# Mutating a minibinder against a bacterial tRNA-specific adenosine deaminase

Target: MPIGAVVLSPDGTPLASARNAREELGDPTAHAEILALRAASKIYGDGWRLEGCTLAVTLEPCTMCAGALVMARVAKVVFGAWEPKTGAVGSLWDVVRDRRLSHRAEVVGGVLEAECAALLEDFFHGQRGNRTG

Starting binder: QESFKEYYEAALEQAEKAIVYGYVLAKRKGKSSGKDKDKKDKKEKKRVFLEPIIIFVIFFVKYEEELEKEKEEED

Predicted starting complex, target first:
């Protein structure tokens, strides 16, 4: 699944980027968001915290990743395509803006939504088009 | 797809520059304009800054997937 993420510093500088790597790593938690958050925390220089940073991702975060960005104190999450089945930032449920949380990120969804959705569609159709023989 | 690596590397570099440049422009417009009375202008600024970010992520995904395919073919 062509899902990618980037963590940006408050200046807009990309700190870390990652793509889904569950298959490559044999790790069910190796989502793009998780990998980007972990890598960015090692670069940002504020311990484990990513305060002031933006997490951007092509597909609405699932429950695991939404929880992770909250735990990392990410200031803003931006995503492209909505994910009705597993999306945890407003579709299936919302674990990012619940008023009971001590930290709540700002959310902007639907950014280049059609382009992000097309990325997934091209991936599935392209797999058949890439075969020879 | 011939030369996909060069294509996506260039696209990633351009997208990164657009992200940083957009942040610089937002700060300068806020200072040089003196007044920002239109709510539509604020919405337009948000979308402009966010679109290059998502474009960067799209190109990053495509670049990484093509690298994995190239790596497997060489092995």
């Amino acid at each position: 699944m062509p899902i990618g993420a980037v963590v940006l510093s408050p200046d807009g500088t990309p700190l870390a980027s990652a793509r889904n790597a569950r298959e490559e790593l044999g790790d069910p938690t190796a989502h793009a968001e998780i990998l980007a958050l972990r890598a960015a925390s090692k670069i940002y220089g504020d311990g484990w915290r990513l305060e002031g940073c933006t997490l951007a991702v092509t597909l609405e975060p699932c429950t695991m990743c939404a929880g992770a960005l909250v735990m990392a104190r990410v200031a803003k999450v931006v995503f492209g395509a909505w994910e009705p089945k597993t999306g945890a930032v407003g579709s299936l449920w919302d674990v990012v803006r619940d008023r009971r949380l001590s930290h709540r990120a700002e959310v902007v969804g639907g950014v280049l939504e059609a382009e992000c959705a097309a990325l997934l569609e091209d991936f599935f159709h392209g797999q058949r088009g890439n075969r020879t023989g | 797809q011939e030369s996909f690596k060069e294509y996506y590397e260039a696209a990633l570099e351009q997208a990164e520059k657009a992200i940083v440049y957009g942040y610089v422009l937002a700060k300068r417009k806020g200072k040089s304009s003196g007044k920002d009375k239109d709510k539509k202008d604020k919405k337009e600024k948000k979308r402009v800054f966010l679109e290059p970010i998502i474009i960067f992520v799209i190109f990053f995904v495509k670049y990484e997937e093509e690298l994995e395919k190239e790596k497997e073919e060489e092995d």

All structures here are computed, and every statement about binding reflects a prediction for the modelled interface, not a measurement.

## Round 1: Leu50Met/Val57Gln/Glu65Gly

All three positions lie in the binder's second helix. Leu50 touches the target's Val78, Val108 and Val111, Val57 sits against its Gly4, Ala5, Val6 and Thr58, and Glu65 grazes its Pro2 and Phe123.

Predicted affinity falls sharply, and the variant cannot be placed reliably on the target. Burying a polar glutamine in a largely nonpolar spot may be costly, as may putting a flexible glycine in a helix, but the effects cannot be separated.

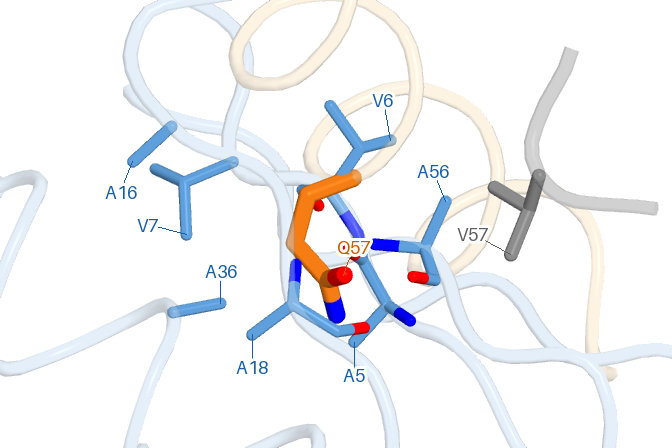
Val57Gln overlaid on the earlier pose near the target's Ala5, Val6 and Ala56, with the old side chain gray, the new one orange and target residues blue. These views use one predicted model apiece and draw its polar contacts as dashes; the description keeps to bonds found in a majority of the models.

## Round 2: Ile19Thr/Val20Ile/Phe60Tyr

In the first helix, Ile19 rests on the target's Gly12 and Val20 just reaches it. Phe60, in the second, covers the target's Ser17 and Ala18.

This is a much poorer predicted binder, with no dependable binding mode. Threonine and isoleucine may fit the Gly12 loop less well, though no single mutation can be blamed.

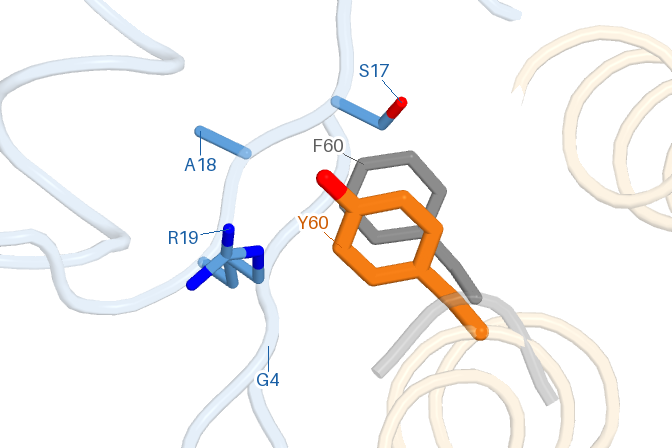
Phe60Tyr with the target's Ser17, Ala18 and Arg19.

## Round 3: Phe60Trp

Here only the ring over the target's Ser17 and Ala18 changes.

The result is a large predicted loss, and the model settles on no clear complex. Tryptophan's larger ring may be awkward to fit against this strand.

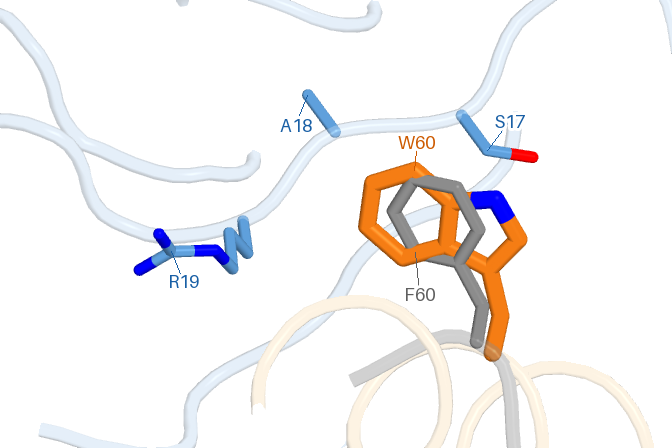
Phe60Trp beside the target's Ser17, Ala18 and Arg19.

## Round 4: Glu51Val

The binder's Glu51 leans against the target's Leu112.

The variant is predicted to bind more weakly, and its placement is uncertain. Valine might seem a natural partner for leucine, but it is shorter than glutamate and less suited to a helix, either of which could matter.

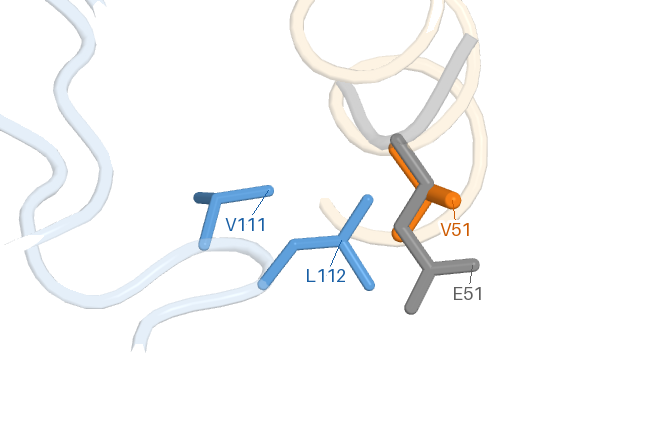
Glu51Val near the target's Val111 and Leu112.

## Round 5: Glu51Pro/Ile58Arg/Glu68Gly

Along the second helix, Glu51 touches the target's Leu112, Ile58 meets its Glu115 and Cys116, and Glu68 forms a salt bridge with its Arg19.

Together these mutations are expected to reduce affinity greatly, and no trustworthy pose emerges. Each has a plausible cost: proline disrupts helices, arginine replaces a hydrophobic contact with a charge, and glycine gives up the salt bridge.

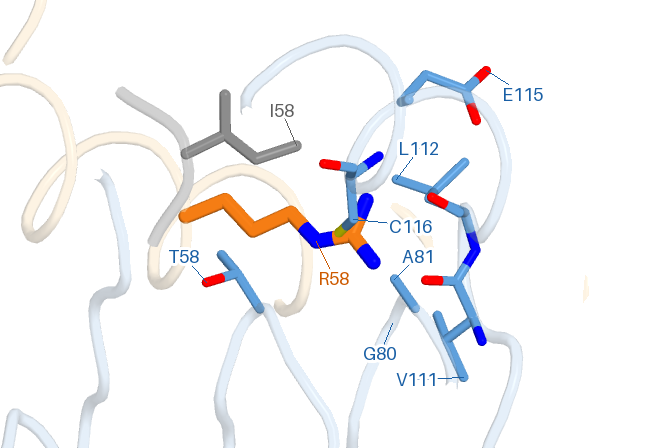
Ile58Arg overlaid on the earlier pose, among the target's Leu112, Glu115 and Cys116.

## Round 6: Val61Tyr

The binder's Val61 nestles between the target's Pro2 and Leu119.

Predicted affinity drops steeply, leaving no well-defined complex. A space that suits valine is probably too tight for a tyrosine ring.

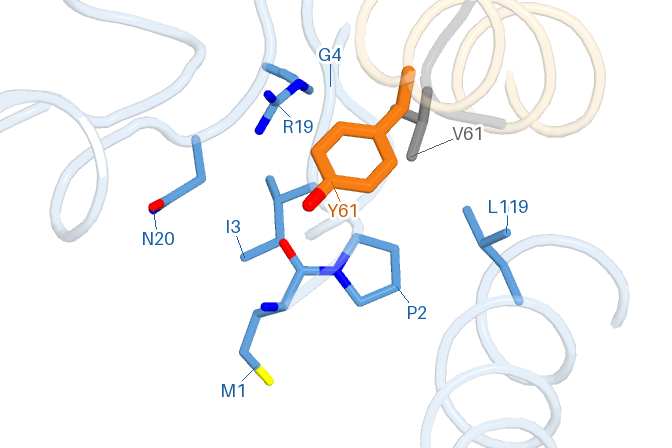
Val61Tyr superimposed on the earlier pose, with the target's Pro2, Ile3 and Leu119.

## Round 7: Val57Tyr

The binder's Val57 lies against the target's Gly4, Ala5, Val6 and Thr58.

With tyrosine, the design is predicted to bind far more weakly and has no convincing position on the target. These small target residues probably let the helix come close, leaving little room for a larger side chain, which would fit the glutamine variant too. The starting design remains the best so far.

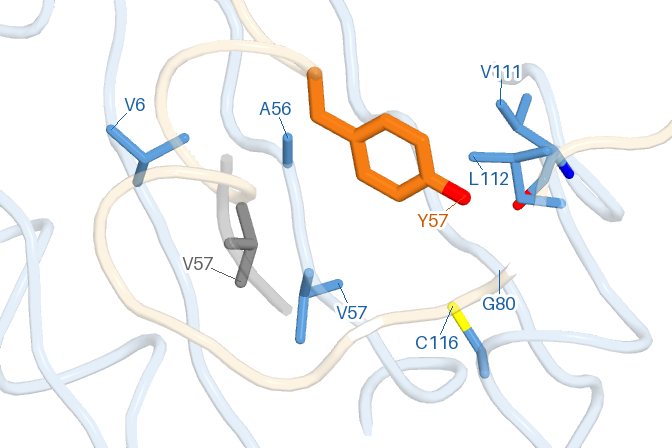
Val57Tyr superimposed on the earlier pose, near the target's Val6, Ala56 and Val57.

## Round 8: Leu50His

The binder's Leu50 occupies a patch formed by the target's Val78, Val108 and Val111.

Predicted affinity rises substantially, making this the best design so far. His50 keeps the valine contacts while also touching and hydrogen bonding to the target's Lys76. Elsewhere, the binder's Tyr23 gains a hydrogen bond to the target's Thr54, and Glu51 reaches the target's Val111. Histidine likely suits the boundary of this patch because its ring offers both a flat face for packing and a nitrogen for the lysine.

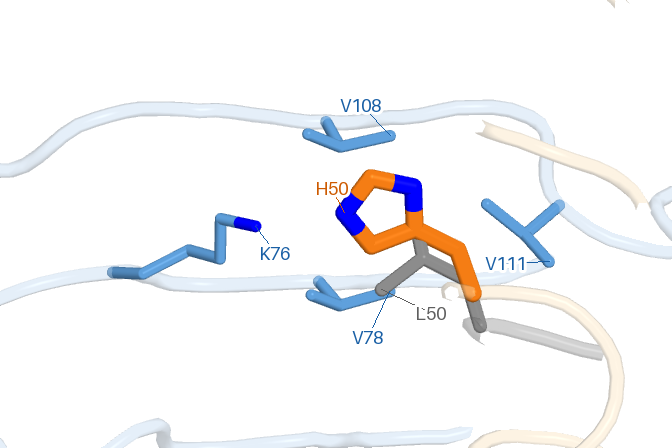
Leu50His with the target's Lys76, Val78, Val108 and Val111.

## Round 9: Phe60Trp

This mutation returns, now alongside His50. Phe60 still covers the target's Ser17 and Ala18.

It is again a predicted loss. Trp60 keeps those contacts and extends to the target's Arg19, but the binder's Val57 loses touch with the target's Ala5. The bigger ring may lift the helix slightly, trading a central contact for a peripheral one.

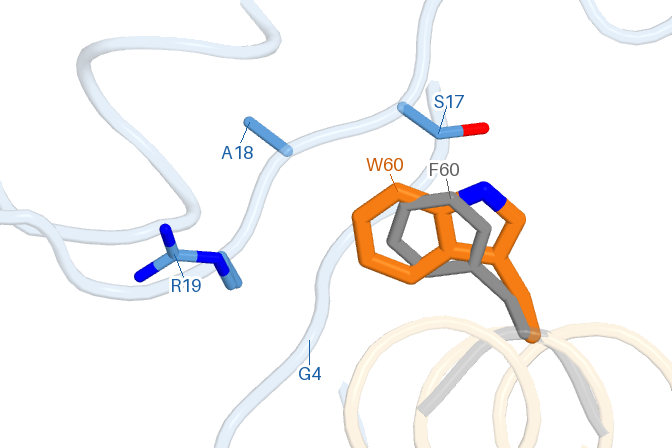
Phe60Trp in the His50 design, with the target's Ser17, Ala18 and Arg19.

## Round 10: Ile55Leu/Phe56Leu/Ile58Val

In the best design so far, Ile55 touches the target's Leu112, Phe56 its Val6 and Pro14, and Ile58 its Cys116.

These conservative swaps give a much poorer predicted binder. Leu55 retains Leu112, but Leu56 only brushes the target's Val6 and Leu8, and Val58 contacts Leu119 in place of Cys116. The smaller side chains may leave gaps, although their individual costs are unknown.

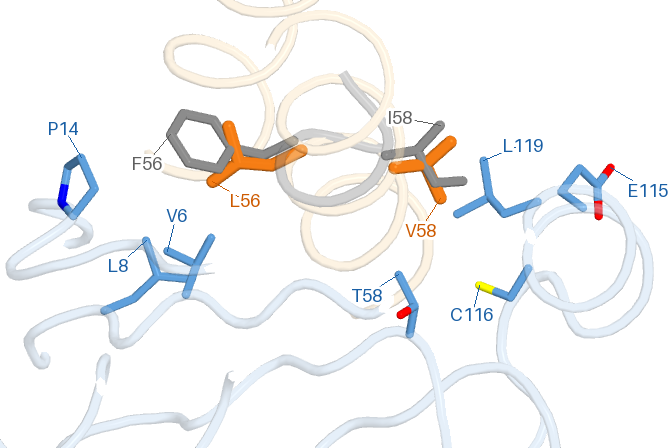
Ile58Val and Phe56Leu with the target's Val6, Pro14, Cys116 and Leu119.

## Round 11: Phe60Thr

A small polar residue replaces the ring lying over the target's Ser17 and Ala18.

Predicted affinity falls. Thr60 makes only glancing contact with the target's Val6 and Ser17. Taken with the tryptophan results, this suggests that a single aromatic ring is about the size the site needs.

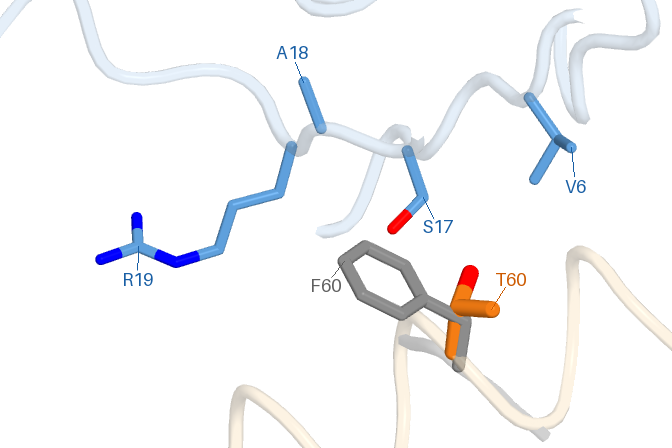
Phe60Thr near the target's Val6, Ser17 and Ala18.

## Round 12: His50Ile

The binder's His50 hydrogen bonds to the target's Lys76 and rests against its Val78, Val108 and Val111.

Isoleucine is expected to reduce affinity severely, and the complex can no longer be modelled with confidence. Like the original leucine, it cannot hydrogen bond through its side chain, which supports the idea that hydrophobicity alone serves this position less well.

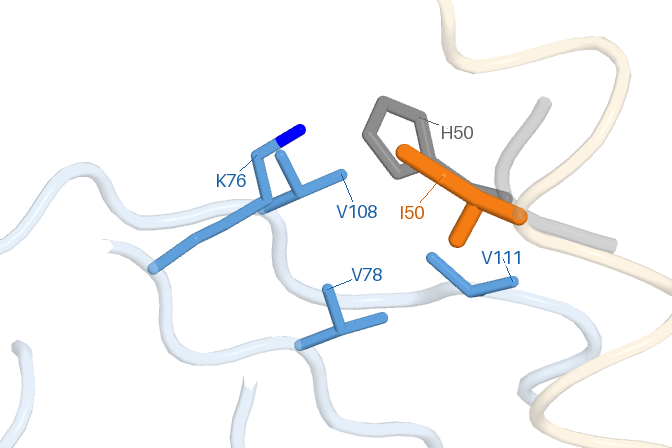
His50Ile among the target's Lys76, Val78, Val108 and Val111.

## Round 13: Phe49Glu/Ile54Met/Glu64Gln

On the second helix, Phe49 skims the target's Lys76, Ile54 contacts its Val78, Phe79, Val111 and Leu112, and Glu64 lies against its Arg19 in a salt bridge.

The variant is predicted to bind more tightly and becomes the best design so far, so all three mutations carry forward. Glu49 forms a salt bridge with Lys76. Met54 keeps the isoleucine's contacts and adds the target's Val57, Thr58, Gly80 and Cys116. Gln64 still touches Arg19 without the charge pairing, and Glu51 loses the target's Val111. Flexible methionine may fill the pocket more completely, but this round cannot apportion the credit.

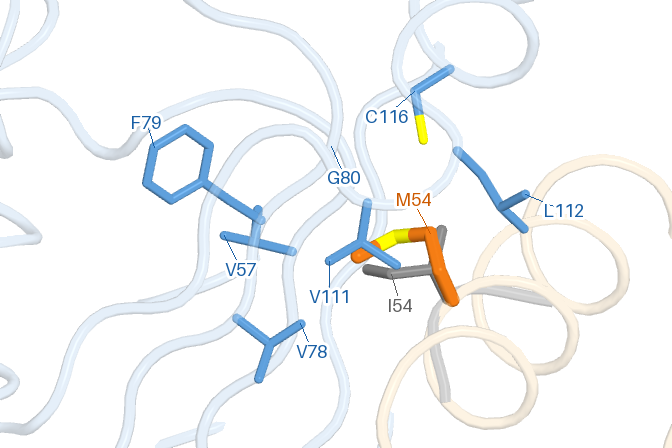
Ile54Met surrounded by the target's Val57, Val78, Phe79, Leu112 and Cys116.

## Round 14: Tyr23Glu/Phe56Arg/Ile58Leu

The binder's Tyr23 covers the target's Leu8, Pro10, Asp11 and Gly12 and hydrogen bonds to its Thr54. Phe56 touches the target's Val6 and Pro14, and Ile58 its Cys116 and Leu119.

A large predicted loss follows. Glu23 has no lasting contact, Arg56 hydrogen bonds to the Gly12 backbone, and Leu58 shifts to Glu115 and Cys116. The binder's Glu16 and Ile19 also lose their hold on the target. Its Lys46 and Arg47 gain contacts, including a Lys46 salt bridge to the target's Glu106, but these apparently cannot make up for the first helix coming loose.

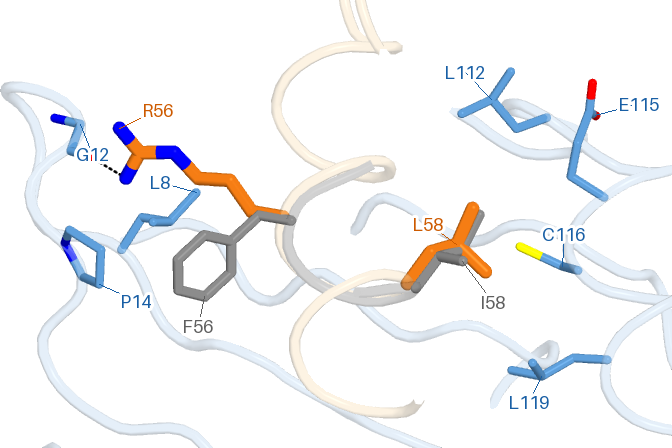
Ile58Leu and Phe56Arg with the target's Gly12, Pro14, Glu115 and Cys116.

## Round 15: Ile55Arg

The binder's Ile55 sits against the target's Leu112.

Predicted affinity falls a long way, even though Arg55 keeps that contact and adds a salt bridge to the target's Glu115. The binder's Lys46, Arg47 and Phe60 gain contacts too, but Ile19 loses the target's Leu8 and Gly12, and Tyr23 loses Leu8. The binder may be shifting at the first helix's expense, so a new salt bridge can accompany a poorer overall fit.

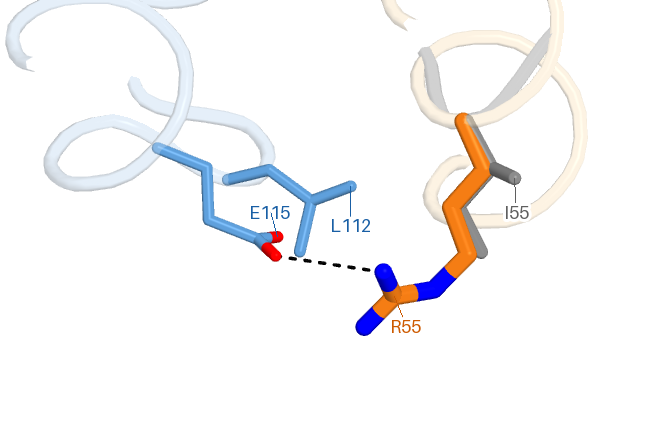
Ile55Arg beside the target's Leu112 and Glu115.

## Round 16: Glu49Ser

The binder's Glu49 pairs with the target's Lys76.

Predicted affinity is essentially unchanged, and the best design so far keeps Glu49. Ser49 makes no persistent contact, Ile19 and Tyr23 lose the target's Leu8, and the Tyr23 hydrogen bond disappears. The salt bridge thus seems dispensable, hinting that round 13's gain did not depend on it. Losing Leu8 is also tolerated here, so that loss alone is unlikely to explain round 15.

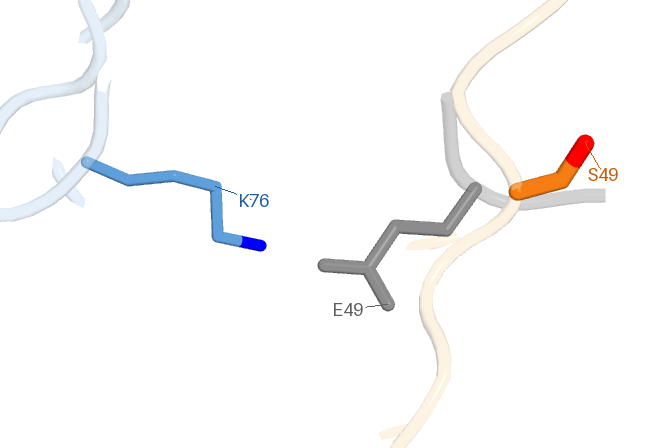
Glu49Ser next to the target's Lys76.

## Round 17: Phe60Tyr

This adds a hydroxyl to the ring covering the target's Ser17 and Ala18.

The variant is predicted to bind about as well as before, and Phe60 stays. Tyr60 preserves both contacts and hydrogen bonds to the Ser17 backbone, while the binder's Tyr23 loses the target's Leu8. Ring size appears to matter more than the extra bond. Round 2's loss may therefore have come from its other mutations, though the surrounding design differed.

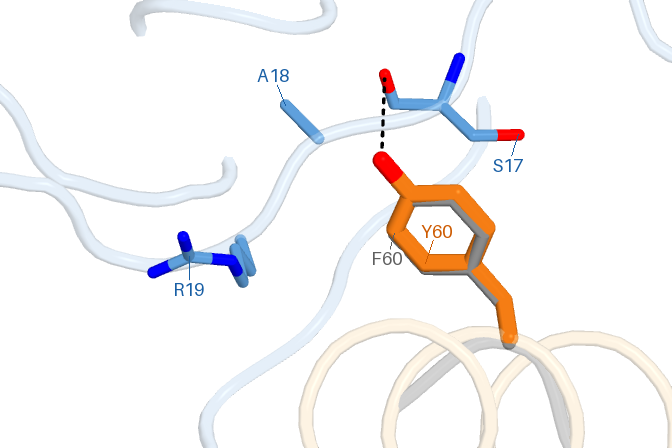
Phe60Tyr against the target's Ser17, Ala18 and Arg19.

## Round 18: Ile19Pro/Ile55Phe/Phe60Thr

The binder's Ile19 touches the target's Leu8 and Gly12, Ile55 its Leu112, and Phe60 its Ser17 and Ala18.

This combination is a far poorer predicted binder and yields no reliable complex. Phe60Thr was already unfavorable alone. Proline may additionally kink the first helix, and phenylalanine may crowd Leu112.

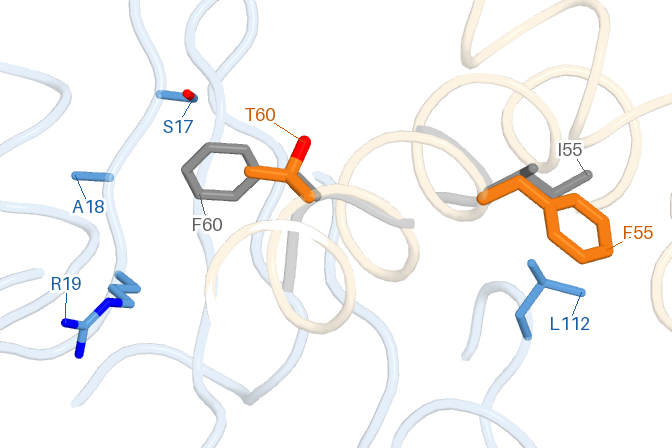
Phe60Thr and Ile55Phe with the target's Ser17, Ala18 and Leu112.

## Round 19: Lys45Arg/Met54Ala/Ile58Leu

The binder's Lys45 has no consistent partner. Met54 fills the pocket around the target's Val78, Phe79, Leu112 and Cys116, and Ile58 touches its Cys116 and Leu119.

The variant is predicted to bind much more weakly, with its pose unresolved. Alanine would leave the pocket largely empty, making it a likely suspect, but Ile58Leu also appeared in round 14's loss.

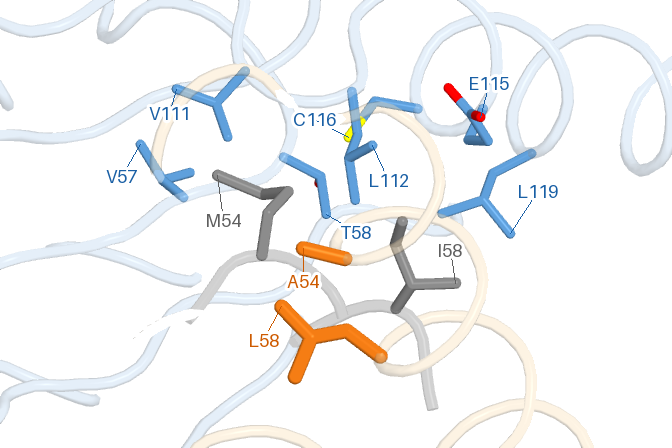
Met54Ala and Ile58Leu overlaid on the earlier pose, with the target's Val57, Leu112, Cys116 and Leu119.

## The resulting design

The best design overall comes from round 13 and carries Phe49Glu/Leu50His/Ile54Met/Glu64Gln. Its complex is confidently modelled, and it is predicted to bind far more tightly than the starting design.

Final binder: QESFKEYYEAALEQAEKAIVYGYVLAKRKGKSSGKDKDKKDKKEKKRVEHEPIMIFVIFFVKYQEELEKEKEEED

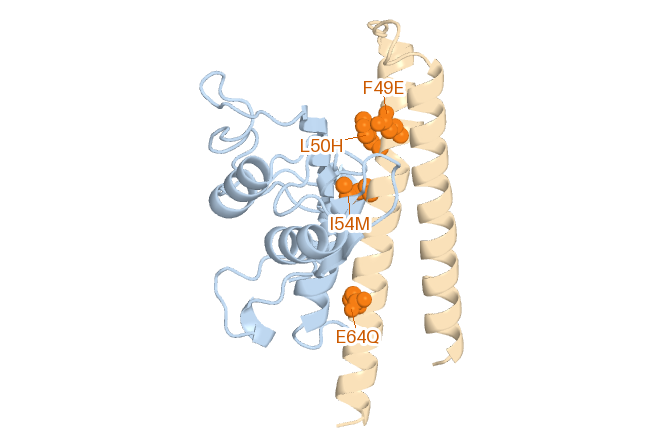
The final complex, with the target pale blue, the binder pale orange and side chains that differ from the start as orange spheres.

## What this target wants

The predictions favor a closely fitted, mostly hydrophobic second helix. The clearest single gain is histidine at binder position 50, which combines contact with the target's valine patch and a hydrogen bond to its Lys76. Methionine at 54 appears to suit the neighboring pocket, though it was never tested alone. Positions 57 and 61 favor compact valine over tyrosine, and 60 favors phenylalanine or tyrosine over tryptophan or threonine.

The models also support keeping the binder's Glu51, Ile55, Phe56 and Ile58, along with Ile19 and Tyr23 against the target's Leu8 to Gly12 stretch. For Phe56, Ile58, Ile19 and Tyr23, the evidence comes only from combined mutations. Position 49 accepts either glutamate or serine.

Judging by the predictions, avoid bulky residues in tight sites, shrinking well-packed side chains and, more tentatively, proline or glycine within the helices. Above all, do not assume that an added salt bridge or hydrogen bond will raise predicted affinity, especially if packing elsewhere is disturbed.